# Designing a minibinder against tRNA uridine(34) hydroxylase

This site on tRNA uridine(34) hydroxylase from Alicyclobacillaceae asks a binder to cover a surface rich in arginine and lysine, interspersed with acidic side chains, hydrophobic patches and exposed loop backbone. Charged and polar groups are costly to pull out of water, so a binder has to offer suitable partners to those it buries.

The target sequence is: MPMSYEVMLFYKFTPIEDPDELARSQRAMCEELGLLGRILVAEEGLNGTLSGEASACQAYRDRMRQDPRFADMVFKVDPAEGHVFPRLSVKRKLEIVHFGAEGAPKPWEKTGRRLSPREWYEMLGRDDVVVIDGRNDYEYEIGHFEGAVRPDVSTFREFPSWVERHKDEWRGKKVLTYCTGGIRCEKLSGYLMEQGIDEVYQLDGGIITYGKDPEVRGRKFLGKCYVFDDRVAVRINQTEEDTVIAHCSICGAPCDRYINCGYLDCHRRFLCCEACEREMHGFCSRSCEAEAVKRDRVDARVKPLLATAFGGAG

The starting design is a helical minibinder of 66 residues: MTLEEIVDEFFDETGNFSFKLALDYLDYFYRQGVTTVEELISFDFSRVSNPELKRAQALAREKARR

Backbone model:
Amino acid sequence: MPMSYEVMLFYKFTPIEDPDELARSQRAMCEELGLLGRILVAEEGLNGTLSGEASACQAYRDRMRQDPRFADMVFKVDPAEGHVFPRLSVKRKLEIVHFGAEGAPKPWEKTGRRLSPREWYEMLGRDDVVVIDGRNDYEYEIGHFEGAVRPDVSTFREFPSWVERHKDEWRGKKVLTYCTGGIRCEKLSGYLMEQGIDEVYQLDGGIITYGKDPEVRGRKFLGKCYVFDDRVAVRINQTEEDTVIAHCSICGAPCDRYINCGYLDCHRRFLCCEACEREMHGFCSRSCEAEAVKRDRVDARVKPLLATAFGGAG
Amino acid sequence: MTLEEIVDEFFDETGNFSFKLALDYLDYFYRQGVTTVEELISFDFSRVSNPELKRAQALAREKARR
């Protein structure tokens, strides 16, 4: 009898007195329940994504709600066909999302005003609003809110310098920030306030919660939301006819599929449709293919594609 | 410290909590026969253009000095 599976995304910023002990108990609980995924624990809180059988996920949620620190924790739950993580990793860290700015406010001390999905939807498109995507550029590329500013960052730690370069452009505007599940924007929106932005808001629960709202139904989100599990990208706008906004780097066709270049010394992540992956033999350019072959630096992952080119029809 | 721990810490230091990306990089190293921190440190990155890979090796060297 097939078992029903779930994927859960959750976090809470709250003081943790003994993060090493919390990490040990979280690992033990997840092992007992057969859950896989990743949990980060720090003095500032807990950040997790887990997959498992629906009953095990429910048991985890029930136990977490018995802890006064996490009694109000919000779990963003999706159905799944099985595990979306190959193993369990529970780790004690310095931060549960690494922003790195010294002196940045703790989210429980200062953070942007939370907007519900309906409030967020109503603010999108207004002339007095700037919407900032608080995620990495490769996440933005395959899906983002209508009109959102693409940040010129490849890691979350680059946001402070990016904000410094652009904050004067936002004077007098309502600045709205969002991320996948909300955790990054709790730090980013607080930082924006520290930089002197008068009206800073964040999407409560992030893109995932927004897509689950029964009235908004993900409207005004373009494309798909990048997620850090085996699903890679998930549908948000339940009302639109076209959910692919990115393009294959090779042919320009609609594509939200990332692969890594088959040249071991390149290994760049790029958008590539299945047809172009076959045609380019898994390389991002002909020069990468040539160099990889010349130097015997072809990734084993793409060798079958290359062998097909020499021995058969492409 | 293991290669897995170095790769995990690298993604934590860049502010990217991608377990999927970390596992993909670990597989990438395994496919090249790099299975230990020592092998990562000694691996020839002279022609590598990928800045994430260069930063991962730099982190491995830093941790090995302890």

All structures and binding outcomes here come from computational prediction, and none has been measured experimentally. Each round makes a mutation in the incumbent, the best design so far, and compares the result with it.

Round 1. F43Y ranks about level with the starting design, which remains the incumbent. The binder's F43 sits in a loop and only grazes target R297. Tyrosine keeps the aromatic ring, adds a hydroxyl and forms a hydrogen bond to that arginine. The new bond may be worth little more than the bonds to water it replaces.

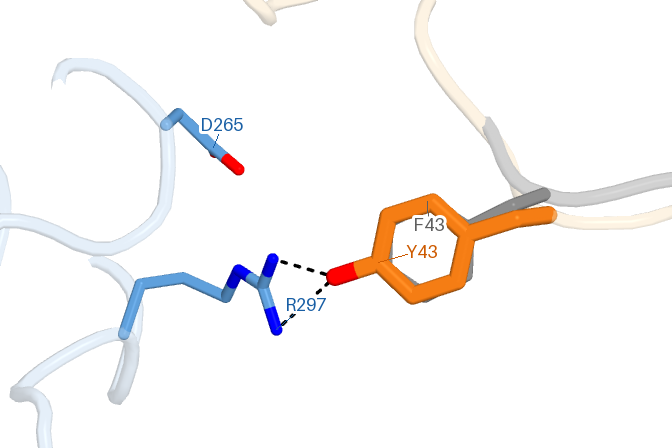
F43Y beside target D265 and R297, with the old side chain in gray, the new one in orange and the target's residues in blue. Dashes in these pictures mark polar contacts in a single prediction; the text counts only contacts that most of the models share.

Round 2. N50D is predicted to impair binding and is dropped. In a binder loop, N50 hydrogen-bonds to the backbone of target C266 and H267, whereas aspartate bonds only to H267. The salt bridges from binder D8 to target K91 and from binder E52 to target R269 also disappear. An amide can both donate and accept hydrogen bonds, while a carboxylate only accepts, which may make asparagine the better match for this stretch of backbone.

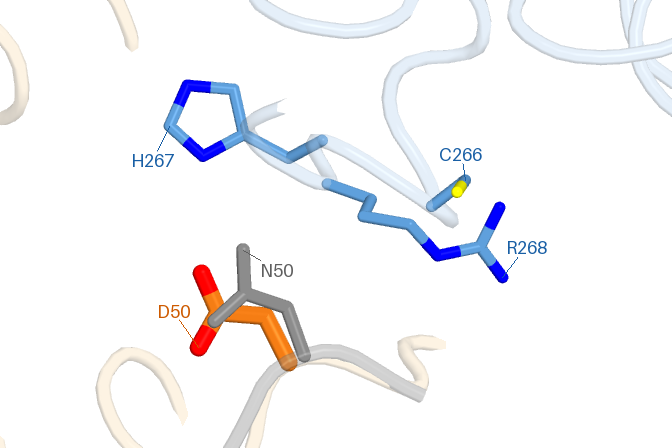
N50D with target C266, H267 and R268.

Round 3. G15D scores below the incumbent. The binder's loop glycine lightly brushes target H98, F156 and R157. Aspartate gains a salt bridge with target R184 but also lies close to the negative charge of target E139. That repulsion, or the loss of glycine's backbone freedom, could outweigh the new pairing. Added contacts from binder D8 to target R38 and from binder K20 to target F228 do not rescue the design.

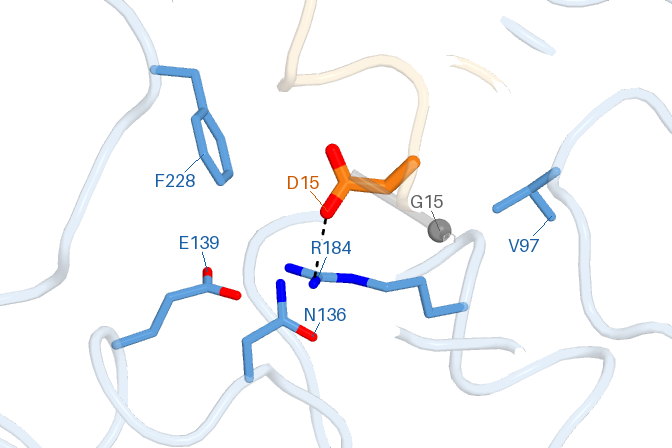
G15D among target V97, N136, E139, R184 and F228, with the old binder laid onto the new pose.

Round 4. With R47D, the design is expected to be a weaker binder. The binder's loop residue R47 rests against target R295 despite their shared positive charge. Aspartate turns this into a salt bridge, but now has the like charge of target D265 beside it. Binder Q32 loses its hydrogen bond to target R297, binder S49 loses its backbone-to-backbone bond with target D265, and binder D8 trades target K91 for R38 and K93. The reversal appears to exchange one repulsion for another while disturbing neighboring hydrogen bonds.

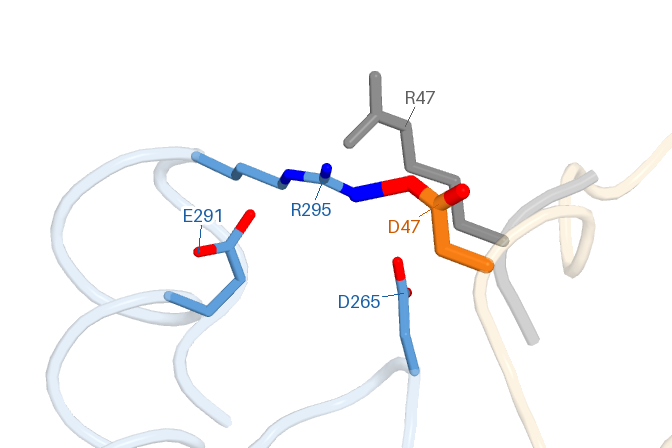
R47D alongside target D265, E291 and R295.

Round 5. N16G leaves predicted binding essentially unchanged and is not kept. The binder's loop asparagine hydrogen-bonds to target Y138. Glycine gives up that bond and makes only glancing contact with target R38 and L40, while binder D8 picks up a salt bridge to R38. Either the original bond contributes little or the rearrangement makes up for it.

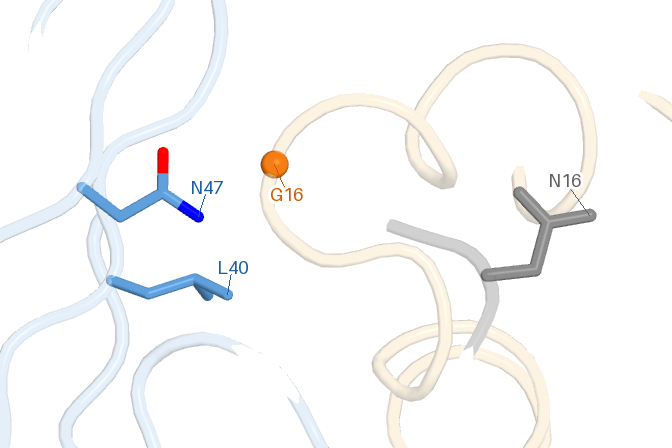
N16G near target L40 and N47, with the old binder superimposed on the new pose.

Round 6. E13L ranks worse than the incumbent. In the binder's first helix, E13 hydrogen-bonds through its backbone to target H98 and R157. Leucine scarcely reaches either, although binder R31 gains packing against target D299 elsewhere. A plausible reading is that an acidic side chain helps hold this end of the helix near the arginine, as a hydrocarbon cannot.

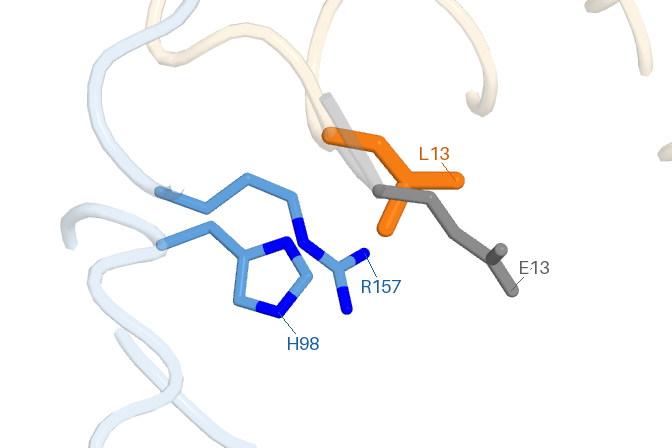
E13L with target H98 and R157.

Round 7. The E52D variant is predicted to bind worse. E52, in the binder's fourth helix, forms a salt bridge with target R269, while aspartate has no lasting contact with the target. The charge is the same but the side chain is one methylene shorter, which suggests that reach matters here.

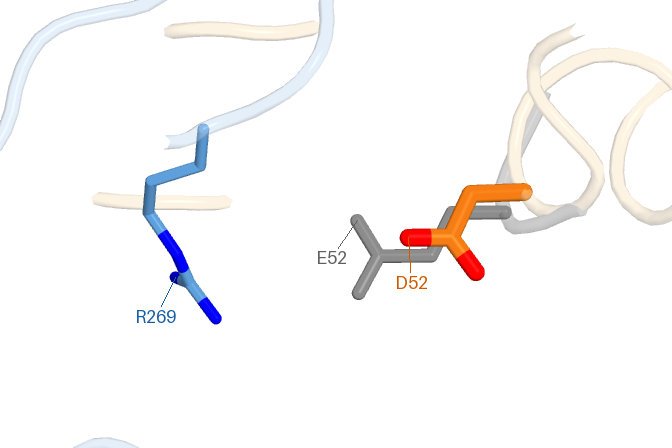
E52D and target R269.

Round 8. E9S scores below the incumbent, which is still the starting design. On the binder's first helix, E9 makes marginal contact with target K93. Serine keeps no steady contact, though binder D8 gains a salt bridge to target R38. The direct contacts explain little, but removing a negative charge may weaken longer-range attraction to this basic patch.

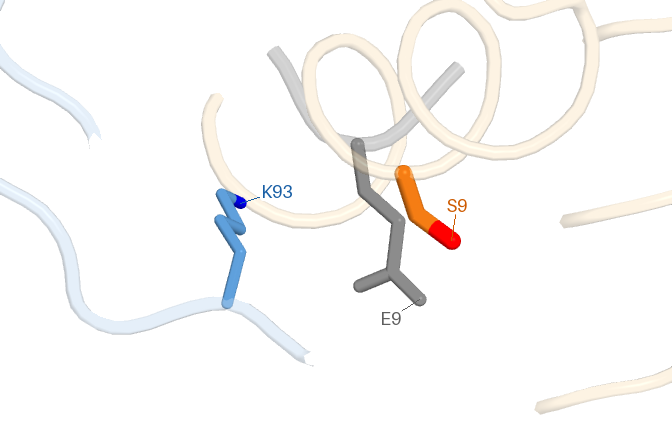
E9S and target K93.

Round 9. L23R is predicted to improve binding, and the variant becomes the incumbent. L23, in the binder's second helix, lies against target P86 and R87, yet the arginine replacing it has no stable target partner. The gains appear elsewhere: binder D8 pairs with target R87, binder D12 pairs with target K91, and binder N16 hydrogen-bonds to the backbone of target S154. The benefit may come from a shift in how the binder sits, since the arginine's own contacts do not explain it.

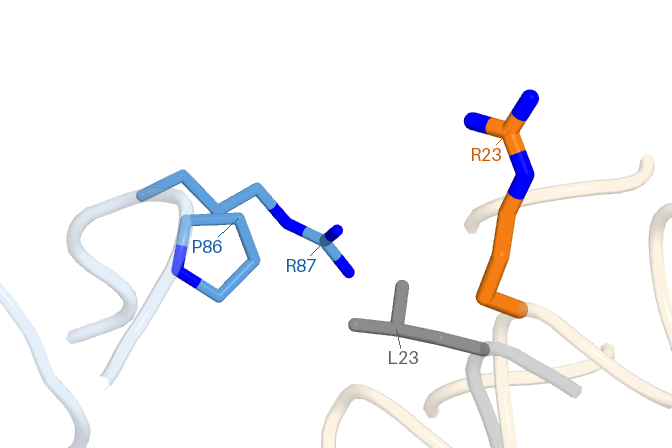
L23R beside target P86 and R87.

Round 10. N50D, now made on the L23R background, ranks worse than the incumbent. The binder again exchanges its bonds to the backbone of target C266 and H267 for a hydrogen bond to H267, and this time also packs against that histidine. No losses appear elsewhere, which strengthens the inference that the carboxylate itself suits this loop less well than the amide.

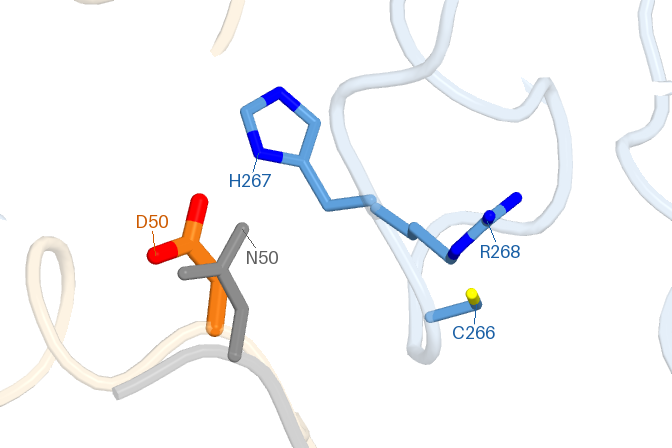
N50D next to target C266, H267 and R268.

Round 11. Q32K is expected to make a far weaker binder and is discarded. Q32, in the binder's second helix, packs against target L264 and hydrogen-bonds to target R297. The lysine variant cannot be placed reliably on the target, so there are no new contacts to interpret. A likely cause is that lysine removes an acceptor for the arginine and puts a repelling positive charge in its place.

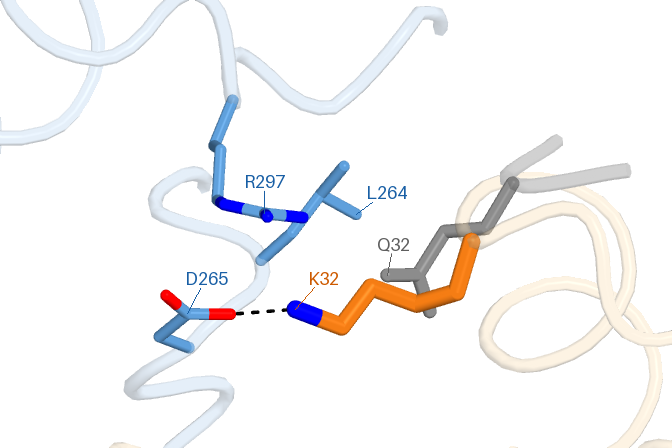
Q32K with target L264, D265 and R297.

Round 12. R31Q scores far above the incumbent and is carried forward with L23R. In the binder's second helix, R31 forms a salt bridge with target D299 but also presses against the positively charged target R301. Glutamine retains D299 as a partner through a hydrogen bond and packing, and also bonds to the backbone of target A300. The neutral amide probably relieves the repulsion while satisfying nearby polar groups. The gain comes despite the loss of the salt bridge from binder D12 to target K91 and the bond from binder N50 to target C266.

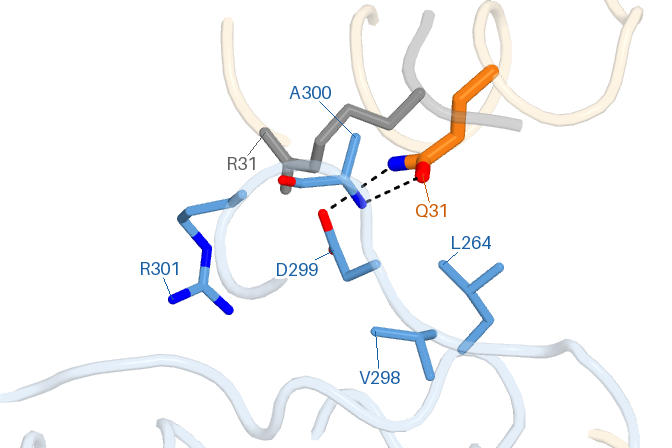
R31Q among target L264, V298, D299, A300 and R301.

Round 13. F17I is predicted to impair binding, so phenylalanine stays. In the incumbent, this binder loop residue leans on target R38, and isoleucine does the same. The contacts therefore do not account for the difference, although a flat aromatic ring may fit against arginine better than a branched aliphatic group does.

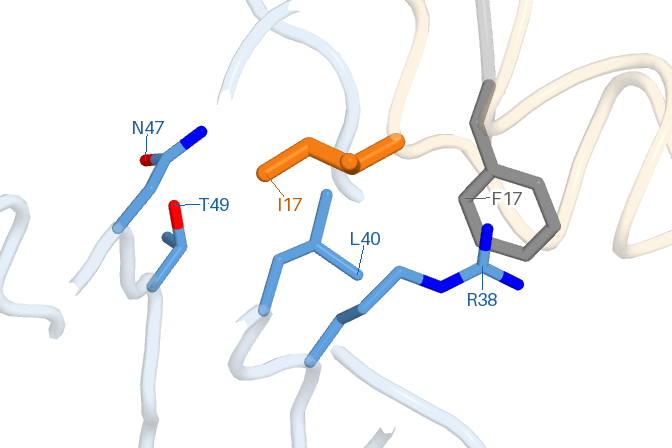
F17I near target R38, L40, N47 and T49.

Round 14. D8E ranks about the same as the incumbent and is not adopted. On the binder's first helix, D8 now only skims target R38 and K91, whereas the longer glutamate forms salt bridges with target R38, R87 and K91. The costs of shedding water and immobilizing a flexible side chain may cancel the added attraction.

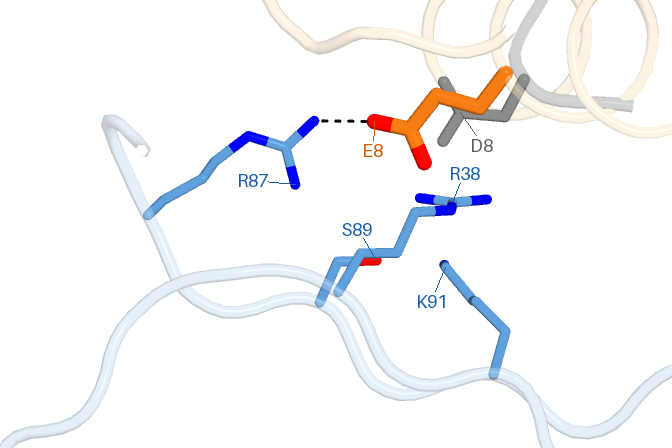
D8E with target R38, R87, S89 and K91.

The best design overall is L23R/R31Q, which is predicted to bind far better than the start and has a confidently modelled interface.

Its sequence is: MTLEEIVDEFFDETGNFSFKLARDYLDYFYQQGVTTVEELISFDFSRVSNPELKRAQALAREKARR

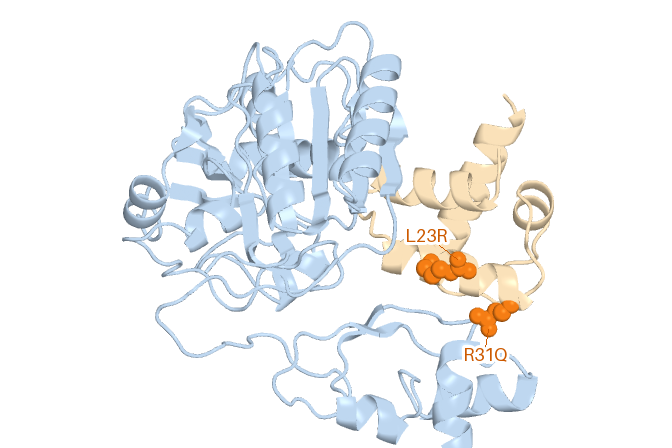
The whole final complex, with the target in pale blue, the binder in pale orange and the side chains changed by L23R/R31Q as orange spheres.

In the modelled complex, aromatic binder residues supply much of the packing. F19 lies against target G37, R38, F85, P86, R87 and S89, Y28 against target L264 and H267, and F17 against target R38. Of these only position 17 is tested, and there the predictions favor phenylalanine over isoleucine. They also favor acidic side chains facing the target's basic groups: binder E9 by K93, binder E13 by R157, and binder E52, with its full glutamate length, by R269. Binder D12, also untested, pairs with target R38 and K93.

Where the target presents mixed charges or bare backbone, the predictions favor neutral amides: binder Q31 by target D299 and A300, binder Q32 by target L264 and R297, and binder N50 by target H267. Arginine is preferred to leucine at binder position 23, apparently for indirect reasons. The changes to avoid are a positive charge at binder position 31 or 32, aspartate at 15, 47, 50 or 52, and loss of the acid at 9 or 13. An added salt bridge is not enough by itself to improve predicted binding, so each new charge is best judged against all of its neighbors on the target.